Minibinder edits against staphylococcal CtsR

An arginine stands out at this site on CtsR, a transcriptional regulator from Staphylococcus. It sits beside a largely hydrophobic patch formed by helices and a loop, and offers a binder both a positive charge and a long aliphatic stem. All structures and binding effects described here are computed rather than measured.

Target sequence: MHNMSDIIEQYIKKLFEEAQDDVVEIQRANIAQRFDCVPSQLNYVIKTRFTNEHGYEIESKRGGGGYIRITKVETKDQGNYIKRLMELIGPAISQQQALYIIDGLLENNLITEREAKMIAAIVDRETLKMDVAARDIIRANILKRLLPVINYY

Starting binder sequence: MTKEEKKEKFIKRLKDMRPNIKAKLEEKGSYILWKALDDIFYDIINSDNFDEEIFKVFERILKVLD

Folding the sequences together gives this model.
Amino acid sequence: MHNMSDIIEQYIKKLFEEAQDDVVEIQRANIAQRFDCVPSQLNYVIKTRFTNEHGYEIESKRGGGGYIRITKVETKDQGNYIKRLMELIGPAISQQQALYIIDGLLENNLITEREAKMIAAIVDRETLKMDVAARDIIRANILKRLLPVINYY
Amino acid sequence: MTKEEKKEKFIKRLKDMRPNIKAKLEEKGSYILWKALDDIFYDIINSDNFDEEIFKVFERILKVLD
């Protein structure tokens, strides 16, 4: 059985498909009513599944009574998405942020599921086991070498 | 061992493993990952700085790929 976060995520993605648009607006109350969920569950989904690393921009118009505007960024321009990811990585990156980038690459069909699993294993903290600062720098360097190659193939 | 001797030993091991890593990644259909790792290995070989902890990390990466 899929958890509630997966269900909400798929619903939002379906809204993008139905709208045939790069922008979706979601009323917080409508999600809460449709899925019988608390506002924090929707916020969690947005914070973890619709990140800049996944290729989205989020605009919120008011607290729990307002709406959330989700914009797909650079959907027609792979090069701009890759450039934005390079900027997000910076000189060092945490494992969680790296996993968001890998998820975004997979979601946008830039890598295969097999590639995503292999990259995740390579950048995993147990694979890169050393002091945290050096580990995060190596992780960033690995991803920065990978991203330009994706743009050519 | 001196830093230079440790670096030469690592370079020899990397050169010995490189064809196997390439073949394994191509078999798994991951040419982009191979290219990224090859570029990183090149940088390590040409670096003036030796860091034994970094070489240990790269040995673990090779093991994950094996």
């Amino acid at each position: 059985m899929h958890n509630m976060s997966d269900i909400i995520e798929q619903y939002i993605k379906k809204l993008f498909e139905e709208a045939q648009d790069d922008v979706v607006e979601i009323q917080r109350a409508n999600i809460a009513q449709r899925f019988d969920c608390v506002p924090s569950q929707l916020n969690y989904v947005i914070k973890t599944r619709f990140t800049n690393e996944h290729g989205y921009e989020i605009e919120s118009k008011r607290g729990g009574g307002g709406y959330i505007r989700i914009t797909k960024v650079e959907t027609k321009d792979q090069g701009n998405y890759i450039k934005r990811l390079m900027e997000l990585i910076g000189p060092a990156i945490s494992q969680q942020q790296a996993l968001y980038i890998i998820d975004g690459l997979l979601e946008n069909n830039l890598i295969t599921e097999r590639e995503a699993k292999m990259i995740a294993a390579i950048v995993d903290r147990e694979t890169l086991k050393m002091d945290v600062a050096a580990r995060d720098i190596i992780r960033a360097n690995i991803l920065k070498r990978l991203l330009p190659v994706i743009n050519y193939y | 061992m001196t830093k230079e001797e440790k670096k030469e030993k690592f370079i020899k091991r990397l050169k010995d493993m490189r064809p196997n890593i390439k073949a394994k990644l191509e078999e798994k259909g991951s040419y982009i990952l191979w290219k990224a790792l090859d570029d990183i290995f090149y940088d390590i070989i040409n670096s003036d700085n030796f860091d034994e902890e970094i070489f240990k990390v790269f040995e673990r990466i090779l093991k994950v790929l094996d």

The binder has 66 residues, so every residue numbered above 100 belongs to the target, including that arginine, R145. In the starting design, binder helix 2 lays I32, L33, A36 and I40 across the patch, and D43 forms a salt bridge with R145. Helix 3 adds V57, I61, V64 and L65, while its R60 hydrogen bonds to the loop backbone at T127 and K129. Each variant is made from the best design so far, called the parent.

With L33I, I40V and Y42W, the starting design is predicted to be outperformed as a binder. L33 rests on M118 and I122, whereas I33 touches E115, M118 and I119. V40 keeps the contacts of I40 with I142 and R145, and position 42 has no lasting contact as either residue. I32 also gains L146, and I61 gains T127. Isoleucine's branching may suit the surface near I119, though the three edits cannot be separated here. All three carry forward.

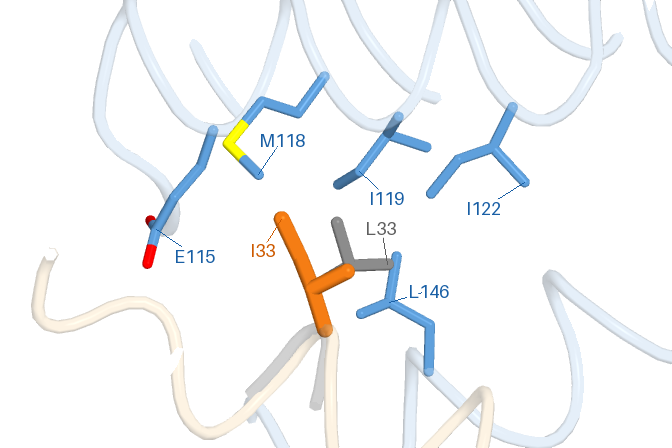
L33I among target E115, M118, I119, I122 and L146, with the old side chain gray, the new one orange and target residues blue. Here and below, any dashes link polar atoms that lie close in one sampled model; the text follows the consensus of the predictions, so the two can differ.

Here is what K35R, D39E and I54V do together: they lower predicted affinity. Position 35 stays against V149, and position 54 only grazes M130 and I138 before and after. D39 leans on R145, while the longer E39 forms a salt bridge with it. An exposed charge pair may add little when D43 is already nearby, but the contacts do not explain the loss. The parent stays.

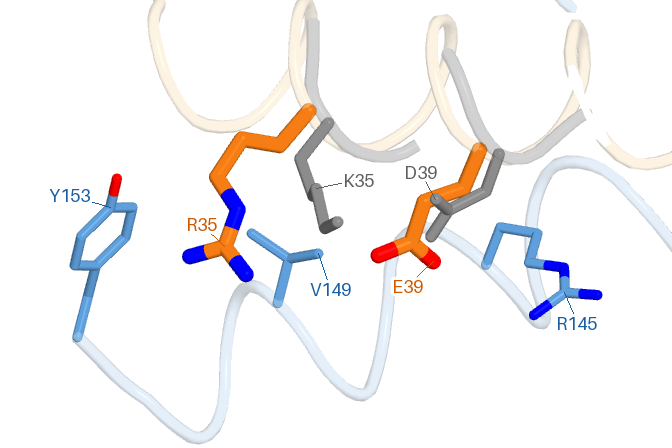
K35R and D39E beside target R145, V149 and Y153.

Compared with the parent, the I33V and V57S variant is predicted to bind worse. V33 keeps I119 but no longer reaches E115 or M118. On helix 3, V57 sits against L128 and M130, whereas S57 merely brushes that loop. Both edits remove hydrophobic surface, which probably outweighs the contacts gained by L37 with I122 and by R60 with K129. Neither is kept.

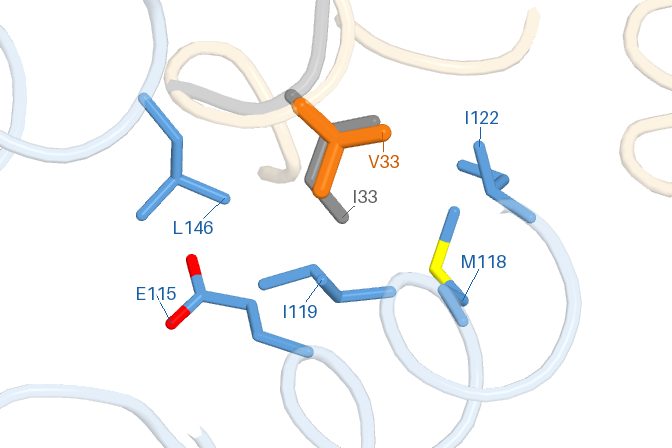
I33V with target E115, M118, I119, I122 and L146.

If I32F is made, the variant is expected to outperform the parent. Near the start of helix 2, I32 touches E115, L146, V149 and I150, and F32 keeps all of these while extending to I111. The adjoining loop residue S30 gains a hydrogen bond to E115, and L37 meets I122, although K35 leaves V149. The larger ring seems to fill this mostly hydrophobic pocket more completely. F32 joins the parent.

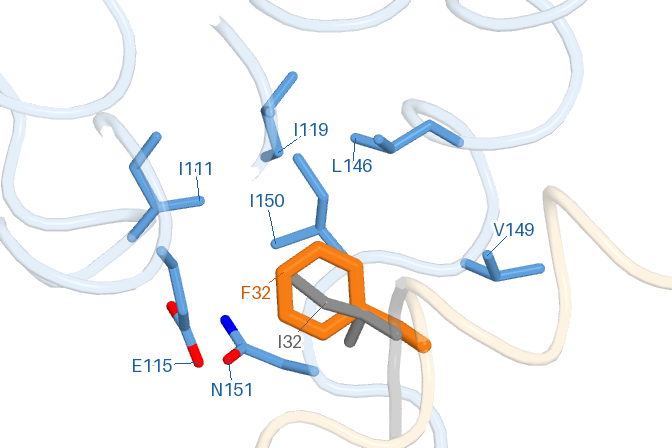
I32F among target I111, E115, I119, L146, V149 and I150.

Together, I33A, L37F and I61L sharply lower predicted affinity. In the parent, I33 contacts E115, M118 and I119, L37 contacts I122 and I142, and I61 contacts L128. The variant cannot be placed reliably on the target, so its contacts are unknown. A gap at 33, crowding at 37 or a changed shape at 61 could each disturb the hydrophobic center of the interface. The edits are dropped.

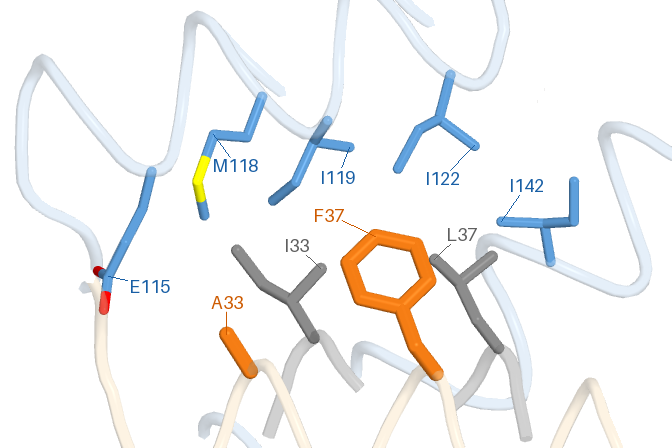
I33A and L37F with target E115, M118, I119, I122 and I142.

The K35R and V64L variant is judged about equal to the parent in predicted binding. Neither lysine nor arginine at 35 holds a steady contact in this background. Near the end of helix 3, V64 touches A121 and I122, and L64 adds T127. That extra reach brings no evident benefit to the pair, and the parent is retained.

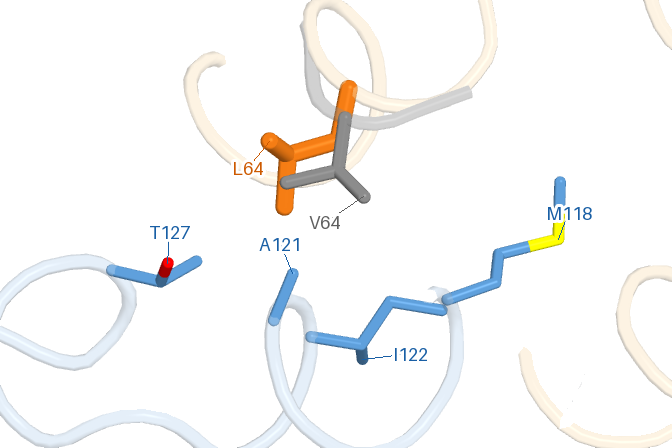
V64L beside target M118, A121, I122 and T127.

If I33L, A36D and V64L go in, the parent is predicted to be by far the better binder. The variant has no dependable bound arrangement to compare with the parent, where I33 meets E115, M118 and I119, V64 meets A121 and I122, and A36 fits against R145 and L146. Aspartate at 36 would push a charge into a tight, partly hydrophobic space, which may be costly even beside an arginine. The other edits could also contribute, and none is kept.

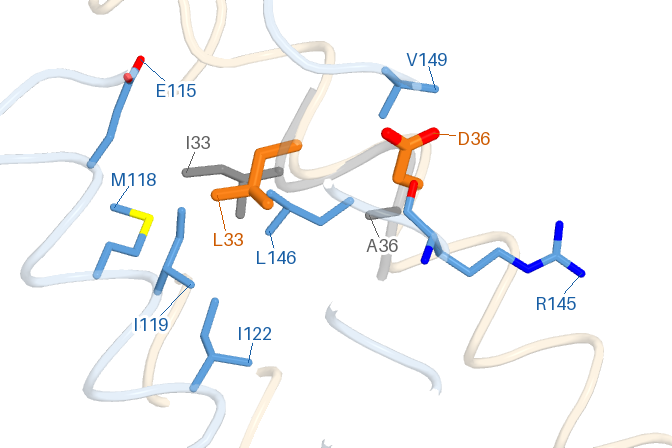
I33L and A36D, with the variant laid onto the earlier design's pose, near target M118, I119, R145 and L146.

On its own, V64L lowers computed affinity. Valine and leucine both contact A121 and I122 here, so the added carbon finds no new partner. The shorter side chain may simply fit this spot more comfortably, though the contacts do not show why. V64 stays.

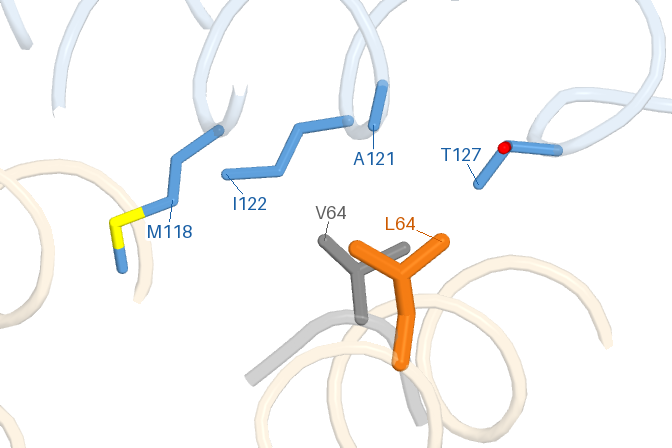
V64L with target M118, A121, I122 and T127.

Set against the parent, the I33L variant is predicted to bind worse. Leucine keeps M118 and I119 but loses E115, and L25 on helix 1 loses M118. This reversal isolates one of the edits from the first variant. Since the two side chains are isomers, the preference for isoleucine probably comes from shape, with the branch nearer the backbone fitting better. I33 is retained.

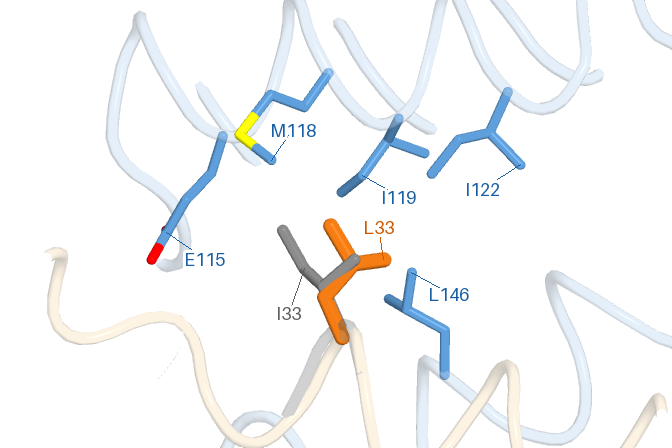
I33L among target E115, M118, I119, I122 and L146.

If V57E and R60D are introduced, the parent is expected to bind far better than the variant. In the parent, V57 covers L128 and M130, and R60 hydrogen bonds to the backbone of T127 and K129. No trustworthy placement emerges for the variant. Aspartate is short and cannot donate hydrogen bonds as arginine does, while glutamate puts a charge against hydrophobic side chains, so either edit could release the loop. Both are discarded.

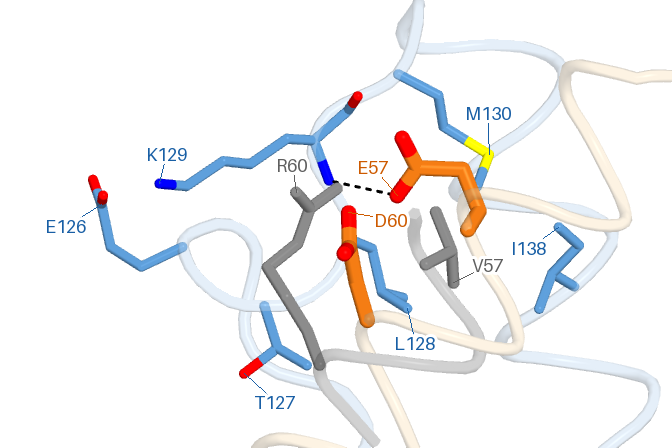
V57E and R60D beside target E126, T127, L128, K129, M130 and I138.

Here is the effect of D39G and V57A: they raise predicted affinity. D39 lies against R145, which G39 hardly reaches. A57 keeps L128 and gives up M130, while I54 now settles against I138. A smaller side chain that remains nonpolar may let helix 3 seat better, but the removal of D39 could matter as much, and neither edit is tested alone. Both enter the parent.

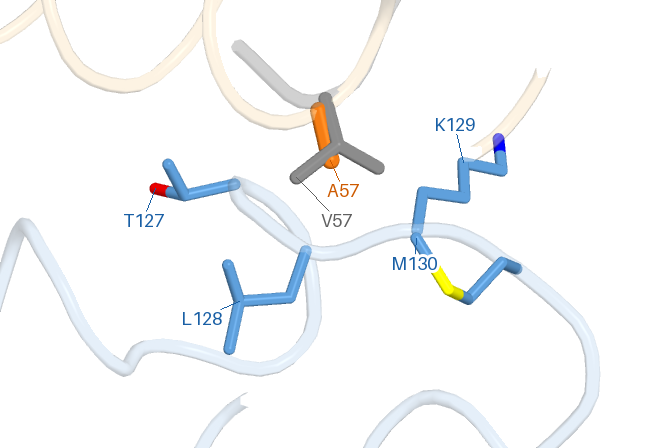
V57A beside target T127, L128, K129 and M130.

The I11K variant is judged worse than the parent in modelled binding. Position 11 on helix 1 has no stable target contact with either side chain, yet L25 and L65 lose M118, and V64 loses T127. The effect appears indirect, perhaps because lysine disturbs the packing that holds the binder's helices in place. I11 stays.

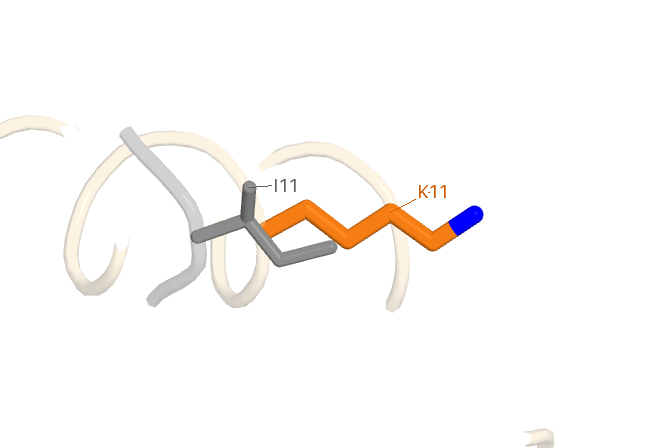
I11K, with the old binder laid onto the new pose and no target residue close enough to be drawn.

If L65F is made, the parent is predicted to remain the better binder. At the end of helix 3, both side chains contact M118 and I122. Elsewhere, F32 gains Y153 and V64 loses T127. The ring reaches no new target residue and may shift its neighbors to make room. The edit is not kept.

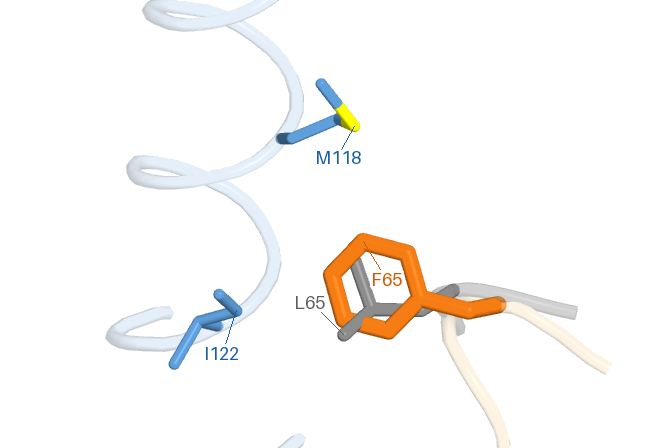
L65F against target M118 and I122.

N46M and V64L together reduce expected affinity. Position 46 makes no persistent contact before or after. In this parent V64 touches A121 and T127, and L64 trades T127 for I122. L37 gains I142, but F32 loses I119, I61 loses T127 and L65 loses I122. The result agrees with that of V64L alone, although N46M may share in it. The parent is unchanged.

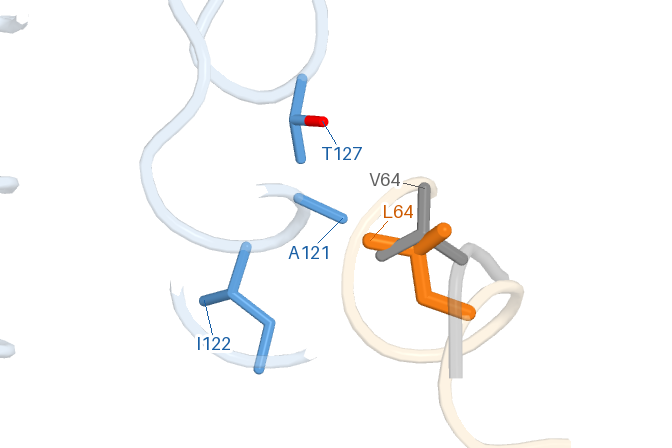
V64L with target A121, I122 and T127.

Compared with the parent, the A23E and L65F variant has about the same predicted binding. Position 23 on helix 1 holds no steady target contact, and F65 again keeps M118 and I122. F32 gains Y153, L37 gains I142 and I54 gains M130, while L25 loses M118, F32 loses I119 and V64 loses T127. A23E may indirectly offset the cost of L65F, but the contacts do not say how. Neither carries forward.

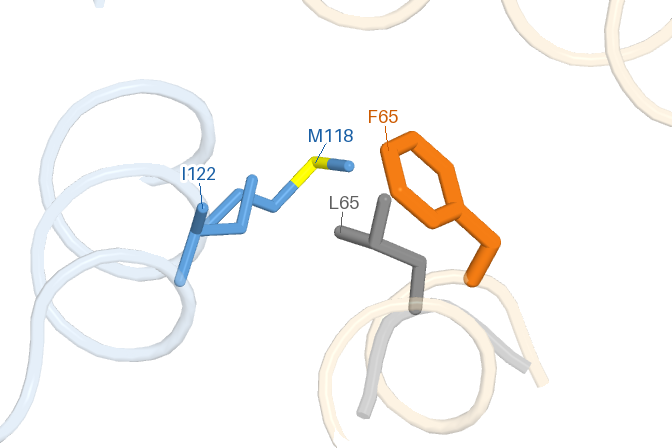
L65F beside target M118 and I122.

With K35Q and E53Y, the variant is expected to bind less well than the parent. K35 rests on Y153 in this parent, and Q35 lets go of it. On helix 3, Y53 only skims K129 and M130, as E53 does. Y31 also loses Y153, and I61 and V64 lose T127, though L37 gains I142. Loosening at both edges of the site may account for the result. Both edits are dropped.

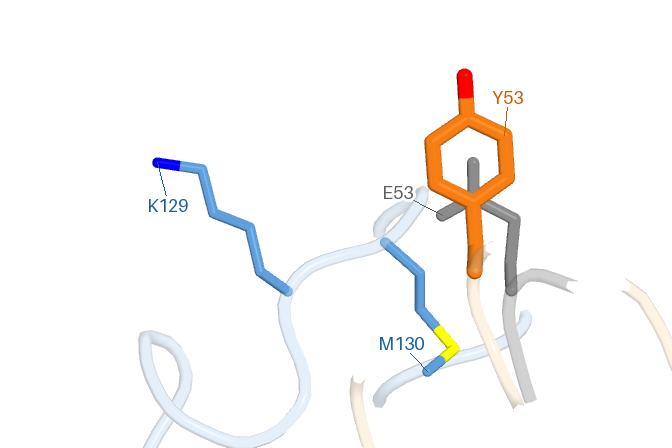
E53Y near target K129 and M130.

F32I and I54L together greatly lower predicted affinity. I32 keeps E115, L146, V149 and I150 but falls short of I111 and I119, and S30 loses its hydrogen bond to E115. K35 shifts from Y153 to V149, while L54 touches I138 just as I54 does. Given the earlier result for I32F alone, the missing ring is a likely cause, though I54L may add to the drop. The parent stands.

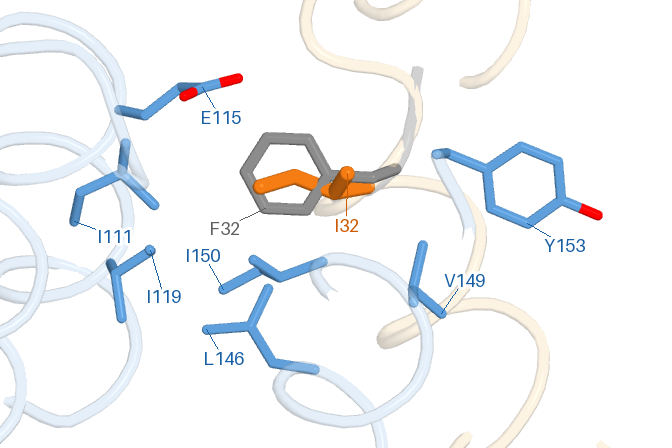
F32I among target I111, E115, I119, L146, V149, I150 and Y153.

The best design overall carries I32F, L33I, D39G, I40V, Y42W and V57A. It is predicted to bind far better than the starting design, and its interface is modelled with confidence.

Final binder sequence: MTKEEKKEKFIKRLKDMRPNIKAKLEEKGSYFIWKALDGVFWDIINSDNFDEEIFKAFERILKVLD

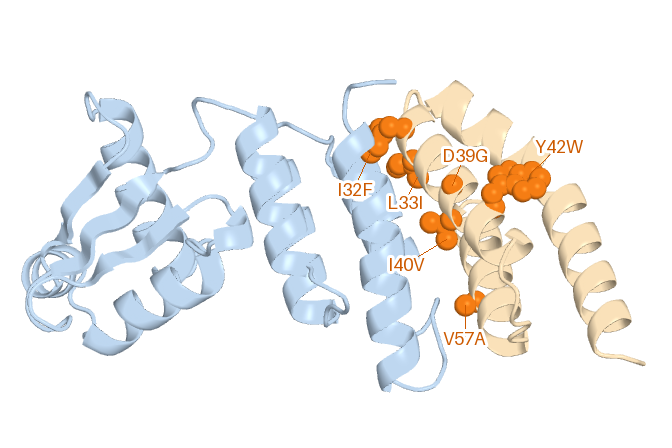
The whole final complex, with the target pale blue, the binder pale orange and side chains that differ from the start as orange spheres.

The predictions favor a closely fitted hydrophobic face with polar contacts at its rim. The clearest preferences are on binder helix 2: phenylalanine at 32, reaching I111 and I119, and isoleucine at 33, against E115, M118 and I119. A small A36 and aliphatic L37 and V40 continue that face. On helix 3, the favored design has a small nonpolar residue at 57 against L128, along with I54, I61, V64 and L65. At the rim, S30 bonds to E115, D43 pairs with R145 and R60 holds the loop backbone, though none of these is tested alone.

The predictions disfavor leucine at 33, extra bulk at 64 or 65, and lysine at 11, even though that position lies off the interface. With less certainty, because the edits come in combinations, they also argue against shrinking 33, enlarging 37, placing serine at 57, or putting acidic side chains at 36, 57 or 60.